Engineer: One loop tryptophan stands out in this site: a broad aromatic surface beside strands that carry both acidic and basic side chains. The target is a cupin domain-containing protein, the binder a nanobody. The two starting sequences are these.

Target: MAFYRLFTGPDGQSHMEEYKPPNEMPATGLVFRKHEPGNFIDWHTAPRKQFLVTLEGEVEIGLGDGTVYRLGPGDMMLAEDLDGQGHTTRAVGEIPRVSIAIPVE
Starting nanobody: EVQLLESGGGLVQAGDSLRLSCAASGRTLKTYVMGWFRQAPGKEREFVAAILEGGDLPYYADSVKGRFTISRDNAKNTVYLQMNSLKPEDTAIYYCAALNRTIIVKVKDPSEYDYWGQGTQVTVSS

Structure prediction before any mutation:
Amino acid sequence: MAFYRLFTGPDGQSHMEEYKPPNEMPATGLVFRKHEPGNFIDWHTAPRKQFLVTLEGEVEIGLGDGTVYRLGPGDMMLAEDLDGQGHTTRAVGEIPRVSIAIPVE
Amino acid sequence: EVQLLESGGGLVQAGDSLRLSCAASGRTLKTYVMGWFRQAPGKEREFVAAILEGGDLPYYADSVKGRFTISRDNAKNTVYLQMNSLKPEDTAIYYCAALNRTIIVKVKDPSEYDYWGQGTQVTVSS
């Protein structure tokens, strides 16, 4: 189980770091998502500050510097790369990626 | 055992195009990151391009952006490098490489790659 924070650096590129979330965070919603294997979302920024939790399957997060992360069940990412080049997202593996997005303040 | 074999190199004039191919054998590499690296005499091996599973996420070195295109055909277990508008500074031995997917990969780093081809010479005369 990994906790990541995805953010925009001073170079306009998204970066990933290990993150220790607080025990509580105010949330404004909950969005359930399912993507079939191979589904690809080209370069984009996070639409808002949100936690992303993978429940089943795997996702591949591509960054501008050529670093690529794979997240699986139980892995979490605080996405707050709200500007810059952003990141790519691809559902990988052999089963659909089931995830939840939790917008936070 | 995975083997990678490059082809398509040669001697060309500045401004010309070449297409390199990398045929893989021994196993299907569809889940691998496939990369191209090059080495000029007296220099270290440098990143040229990489392409991830599915073929929809390429990465390029700044020096080749807009001129080179990496692609893959998983049915033929083959990766291509289309090189347009070639310059004398593109002269090098070009190596194909394959990187088995792990949790965190750095596609521009040659030390990450598990398998390497023998290389094909590209020479661009002015």

What holds them together at the outset?

Analyst: Structures and binding effects alike are computed, not measured, and they may be mistaken. Numbering runs sequentially along each chain. The target's Trp43 meets binder residues Leu57 and Tyr59 in CDR2. Nearby, binder Glu53 and Asp56 form salt bridges with target Arg90. In CDR3, binder Ile103, Val105 and Val107 pair backbone to backbone with target Arg70, Val68 and Gly66.

Engineer: The first candidate is Tyr59→Asp/Ile103→Trp/Lys106→Asn/Lys108→His. One change is in CDR2, the others in CDR3. How does it compare with the parent sequence, here the starting design?

Analyst: It is far less likely to bind, by the model, so the parent sequence stays. Tyr59 had packed on target Trp43 and Gly66, with its side chain hydrogen-bonded to the backbone of Leu63. Lys108 lay against Asp65, Lys106 made only slight contact, and Ile103 paired through its backbone with Arg70. The new residues have no reliable predicted placement. Aspartate has no aromatic ring to replace tyrosine's, which may matter, but four mutations together cannot be separated.

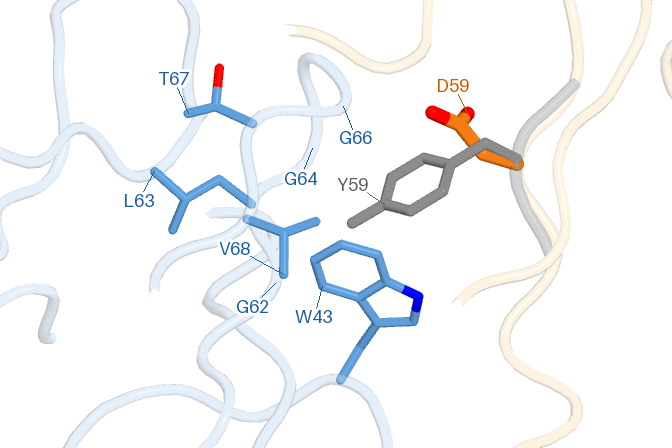
Tyr59→Asp laid onto the earlier design's pose, near target Trp43, Leu63 and Gly66, with the old side chain gray, the new one orange and target residues blue. These views use one predicted model apiece and draw its polar contacts as dashes; the text goes by what most predictions agree on, which may be fewer bonds.

Engineer: Next, two CDR2 neighbors change against the same parent: Asp56→Gly/Leu57→Phe. One loses its side chain, the other gains an aromatic ring.

Analyst: This pair scores far below the parent sequence, which is kept. Asp56 had packed on target Phe40 and formed a salt bridge with Arg90; Leu57 had touched Phe40, Trp43 and Thr88. The model settles on no dependable position for either replacement. Glycine cannot offer a negative charge to Arg90, a likely part of the loss, though phenylalanine's share is unknown.

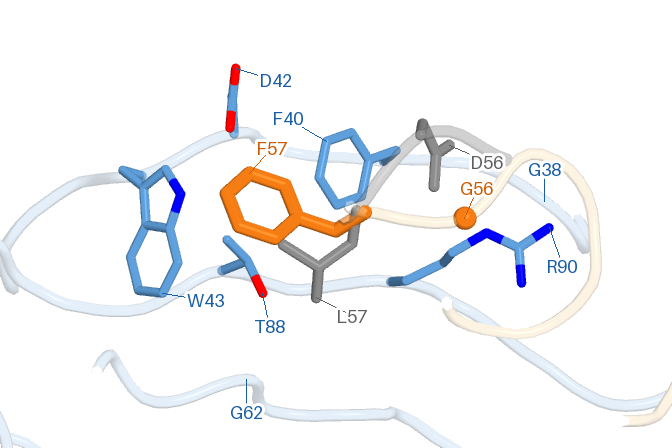
Leu57→Phe and Asp56→Gly laid onto the earlier design's pose, near target Phe40, Trp43, Thr88 and Arg90.

Engineer: The third candidate spans both loops: Asp56→Glu/Leu57→Val in CDR2 and Arg101→Met/Ile103→Tyr in CDR3. Does it hold up against the starting design?

Analyst: It is superior by the score and becomes the new parent sequence. Glu56 keeps both the packing on Phe40 and the salt bridge with Arg90. Val57 still touches Phe40 and Thr88 but not Trp43. Arg101 had bridged to target Glu58 while sitting close to the like-charged Arg70; Met101 instead packs on Val68, Tyr69 and Arg70. Tyr103 retains the backbone pairing with Arg70 and adds contacts with Ala2, Tyr4 and Asp75, including a hydrogen bond to Asp75. Removing the arginine-arginine repulsion may help, but no single mutation can claim the gain.

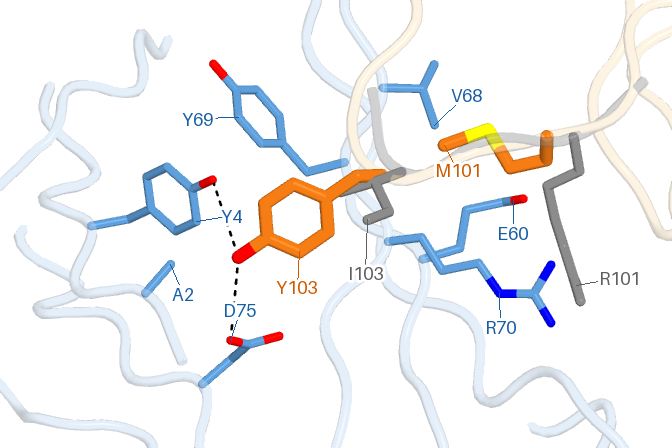
Ile103→Tyr and Arg101→Met, with target Tyr4, Val68, Tyr69, Arg70 and Asp75 among the residues drawn.

Engineer: From that new parent, consider Val57→Leu/Met101→Ala. Position 57 returns to its original residue, and position 101 becomes much smaller.

Analyst: The double mutation is expected to hurt badly, and the parent sequence remains. Val57 had packed on Phe40 and Thr88, Met101 on Val68, Tyr69 and Arg70. Neither new side chain is placed with any certainty. Alanine is probably too short to cover what methionine covered; leucine's part is unclear, since it was already present in the starting design.

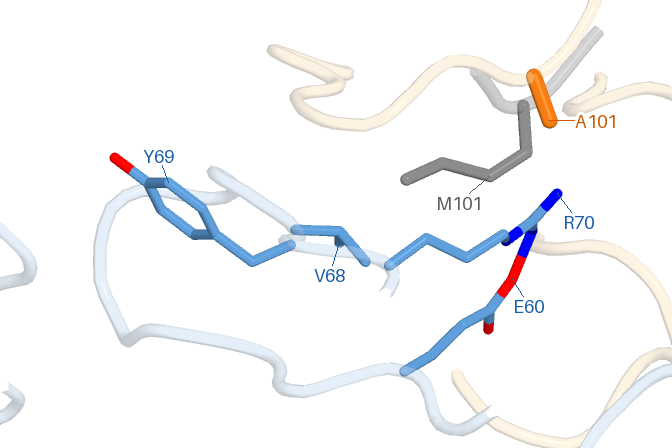
Met101→Ala, with target Glu60, Val68, Tyr69 and Arg70.

Engineer: Now a single CDR3 mutation, Val105→Thr. The two side chains are similar in size, but threonine carries a hydroxyl. What does the model make of it?

Analyst: It underperforms the parent sequence in silico, so valine stays. The backbone pairing with target Val68 survives, while binder Tyr59 loses its packing on Gly64. A polar hydroxyl may simply suit this place beside a valine less well than a fully nonpolar side chain.

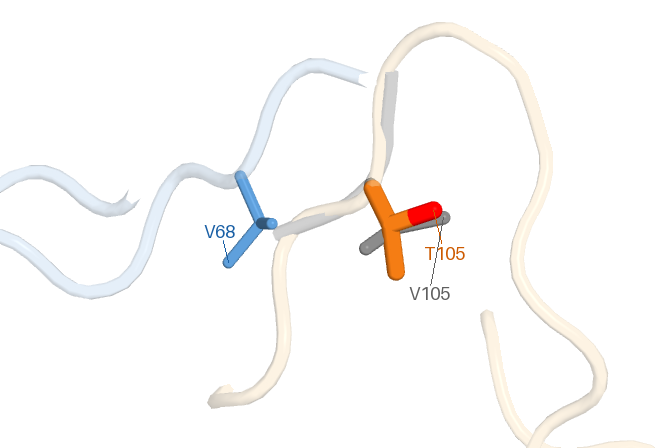
Val105→Thr, with target Val68.

Engineer: What about Tyr59→Val/Val105→Ser, again against the parent with Met101 and Tyr103?

Analyst: By the score it is inferior by a wide margin, and the parent sequence holds. Tyr59 had used its side chain to hydrogen-bond to the backbone of Leu63 and had packed on Gly64 and Gly66. Val105 had paired with Val68 through its backbone. The predicted positions of both replacements are unreliable. Valine cannot make tyrosine's side-chain hydrogen bond, a plausible cause, although the serine may contribute.

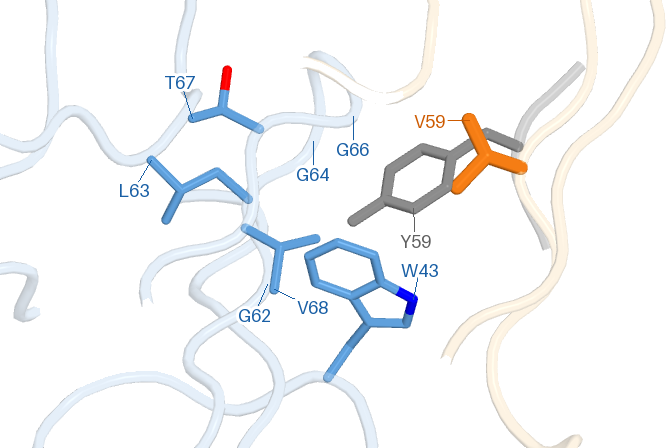
Tyr59→Val, with target Trp43, Leu63, Gly64 and Gly66 among the residues drawn.

Engineer: The next candidate also touches Tyr59: Tyr59→Lys/Val107→Gly. Lysine is long and can hydrogen-bond, but it is charged and not aromatic.

Analyst: The model rates it much less likely to bind than the parent sequence, which carries on. The tyrosine's contacts with Leu63, Gly64 and Gly66 are at stake again, along with Val107's packing on Gly66 and its backbone pairing there. No trustworthy arrangement emerges for either new residue. Glycine has no side chain to replace valine's packing, which may add to the harm, but the two effects are not separated.

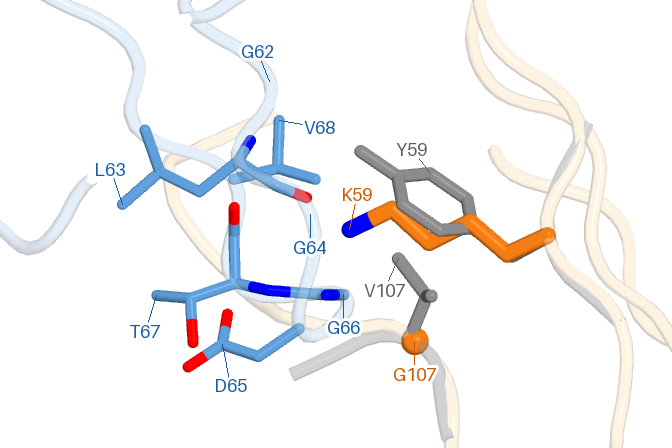
Tyr59→Lys and Val107→Gly laid onto the earlier design's pose, near target Leu63, Gly64, Asp65 and Gly66.

Engineer: Turn to Tyr103→Glu in CDR3, one mutation on the same parent. It swaps a large aromatic residue for an acidic one.

Analyst: This one outperforms the parent sequence in silico and replaces it. Surprisingly, contacts are lost: the tyrosine's packing on Ala2, Tyr4 and Asp75 disappears, as does its hydrogen bond to Asp75. Only the backbone pairing with Arg70 remains. The listed contacts therefore don't explain the gain, though a negative charge near basic Arg70 may be favorable.

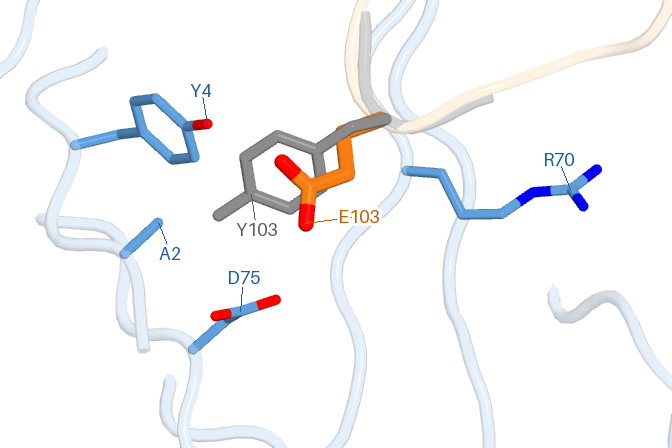
Tyr103→Glu, with target Ala2, Tyr4, Arg70 and Asp75.

Engineer: With Glu103 in the parent, four mutations arrive together: Glu53→Lys/Gly54→Trp/Tyr59→Gln/Lys108→Thr.

Analyst: The candidate is expected to hurt severely, leaving the parent sequence in place. Glu53 had formed a salt bridge with target Arg70 while lying close to Glu60. Gly54 only grazed Arg90, Tyr59 held its usual contacts around Trp43, Leu63 and Gly66, and Lys108 packed on Asp65. None of the replacements has a dependable pose. Lysine at 53 would put a positive charge where one had paired with Arg70, a likely problem among several possible ones.

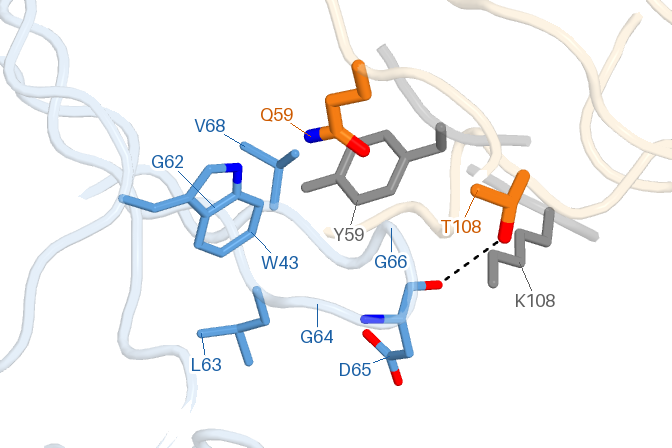
Tyr59→Gln and Lys108→Thr, with target Trp43, Leu63, Asp65 and Gly66 among the residues drawn.

Engineer: Consider Gly54→Thr/Lys108→Leu on that parent. A side chain appears in CDR2, and a charge disappears from CDR3.

Analyst: It falls far below the parent sequence by the score, and that parent is retained. Yet the contacts look richer: Thr54 hydrogen-bonds to and packs on Arg90, where glycine made only marginal contact, and Leu108 touches both Asp65 and Gly66. Those additions don't explain the drop. Losing lysine's positive charge beside acidic Asp65 is one possible cost.

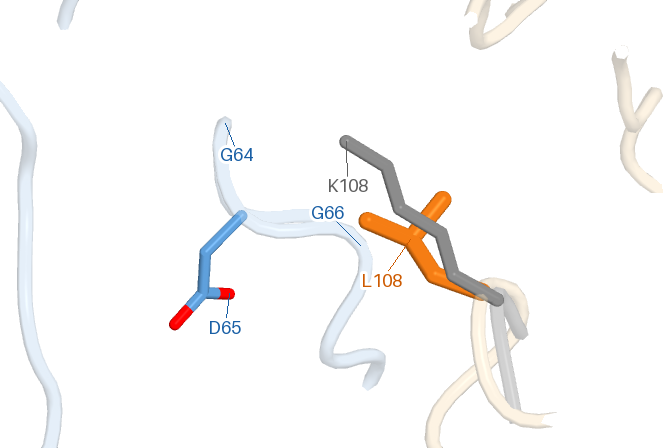
Lys108→Leu, with target Gly64, Asp65 and Gly66.

Engineer: Gly54→Val is tested alone. What does it do in CDR2?

Analyst: Alone, it is far less likely to bind, by the model, than the parent sequence, which remains. Val54 packs on Arg90, and Lys108 gains contact with Gly66. In exchange, binder Glu56 loses its salt bridge with Arg90 and Val57 its packing on Thr88. A bulky nonpolar side chain probably disturbs that charge pairing.

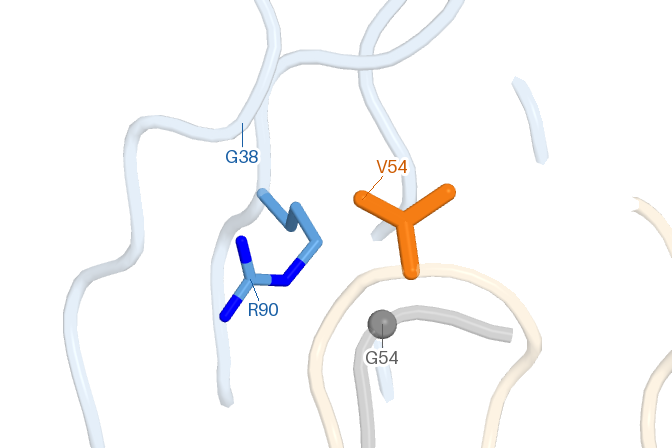
Gly54→Val, with target Gly38 and Arg90.

Engineer: And Lys108→Tyr by itself, exchanging a positive charge for an aromatic ring?

Analyst: The mutation scores below the parent sequence, so lysine is kept. Tyr108 packs on Gly66 rather than Asp65, while Glu53 picks up contact with Val92. Again, the likely loss is a positive charge next to an acidic residue.

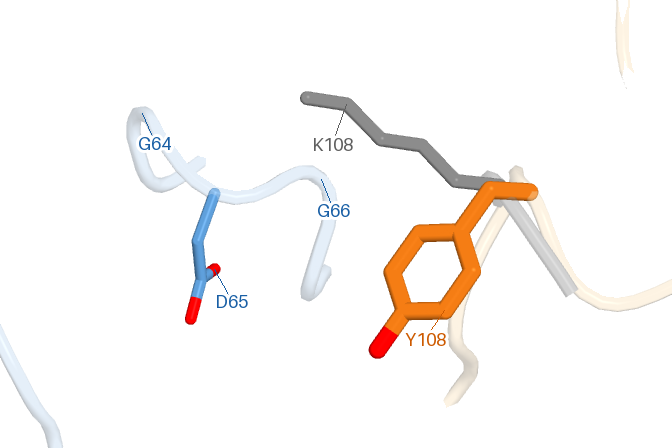
Lys108→Tyr, with target Gly64, Asp65 and Gly66.

Engineer: Now CDR1, with Lys30→Ser/Val33→Ile against the same parent. Neither position has a steady contact with the target.

Analyst: The pair is superior by the score and defines a new parent sequence. Ser30 and Ile33 make no steady target contacts either, so the interface offers no explanation, and the two mutations cannot be told apart.

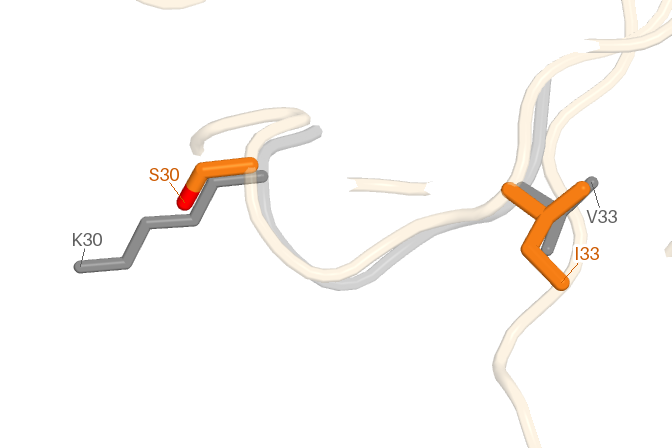
Lys30→Ser and Val33→Ile, with no target residue close enough to be drawn.

Engineer: On this parent, Tyr59→Val appears without a companion. Does it behave differently?

Analyst: No: it underperforms in silico by a large margin, and the parent sequence stands. The hydrogen bond to Leu63's backbone and the packing on Gly64 and Gly66 belong to tyrosine; the valine version has no reliable pose. Loss of the polar, aromatic side chain is the probable reason, and here no second mutation shares the blame.

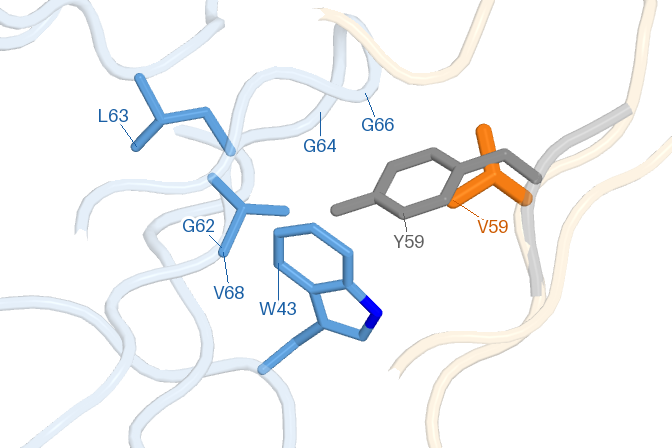
Tyr59→Val, with target Trp43, Leu63, Gly64 and Gly66 among the residues drawn.

Engineer: The same change then comes with a small polar partner: Gly54→Ser/Tyr59→Val.

Analyst: This too is expected to hurt greatly, and the parent sequence is unchanged. Gly54 had only brushed Arg90, whereas Tyr59 supplied the contacts just described. Neither replacement is confidently placed. Losing tyrosine is probably enough to account for the result, so it says little about serine.

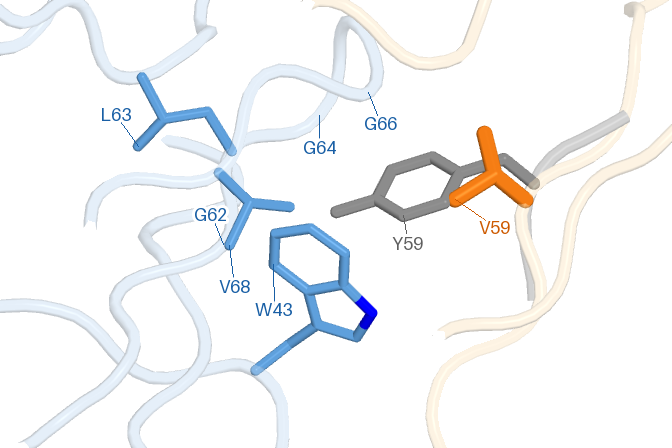
Tyr59→Val, with target Trp43, Leu63, Gly64 and Gly66 among the residues drawn.

Engineer: Last, Glu103→Trp in CDR3, replacing the acid with the largest aromatic side chain.

Analyst: By the model, it is much less likely to bind than the parent sequence. Trp103 keeps the backbone pairing with Arg70 and even packs on that residue. The extra packing evidently doesn't compensate, perhaps because the negative charge near Arg70 is gone.

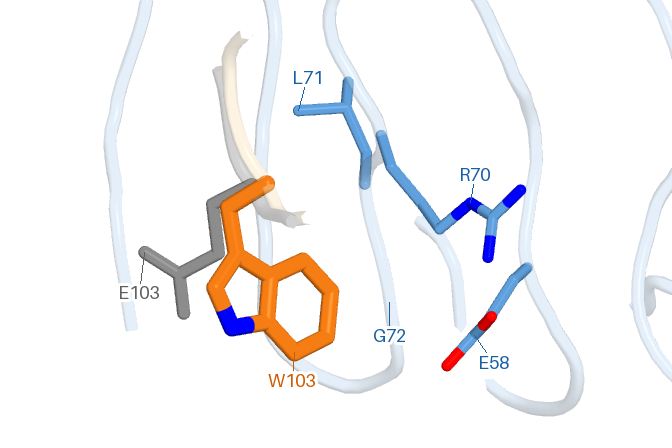
Glu103→Trp, with target Glu58, Arg70, Leu71 and Gly72.

Engineer: Which sequence finishes as the overall best?

Analyst: The parent with Ser30, Ile33, Glu56, Val57, Met101 and Glu103. It scores far above the starting design, and its interface is predicted with confidence.

Final nanobody: EVQLLESGGGLVQAGDSLRLSCAASGRTLSTYIMGWFRQAPGKEREFVAAILEGGEVPYYADSVKGRFTISRDNAKNTVYLQMNSLKPEDTAIYYCAALNMTEIVKVKDPSEYDYWGQGTQVTVSS

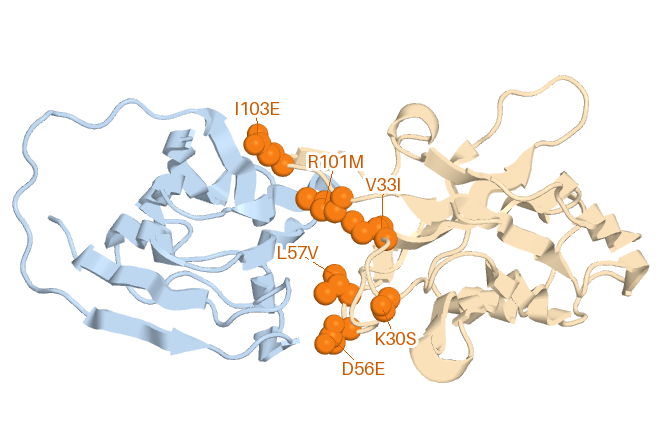
The whole final complex, target pale blue and binder pale orange, with side chains that differ from the start as orange spheres.

Engineer: So what does this target want from a binder?

Analyst: The predictions favor tyrosine at 59 most clearly: valine alone fails badly, and aspartate, lysine and glutamine fail in combinations. Position 54 favors glycine; valine alone is very costly, while the other replacements were tested only alongside further mutations. Lysine suits 108, facing Asp65, better than tyrosine.

Acidic residues fit near the target's arginines. Both aspartate and glutamate at 56 pair with Arg90, and Glu53 can pair with Arg90 or Arg70. At 103, glutamate beats both tyrosine and tryptophan in single swaps, so more contact is not automatically better.

Valine is preferred to threonine at 105, and Val107 adds packing and backbone pairing. Methionine at 101 and a modest aliphatic residue at 57 look suitable, but those positions changed only in combinations. The CDR1 gain remains unexplained. Overall, the model advises against giving up Tyr59, adding bulk at 54, or removing charges that face opposite ones.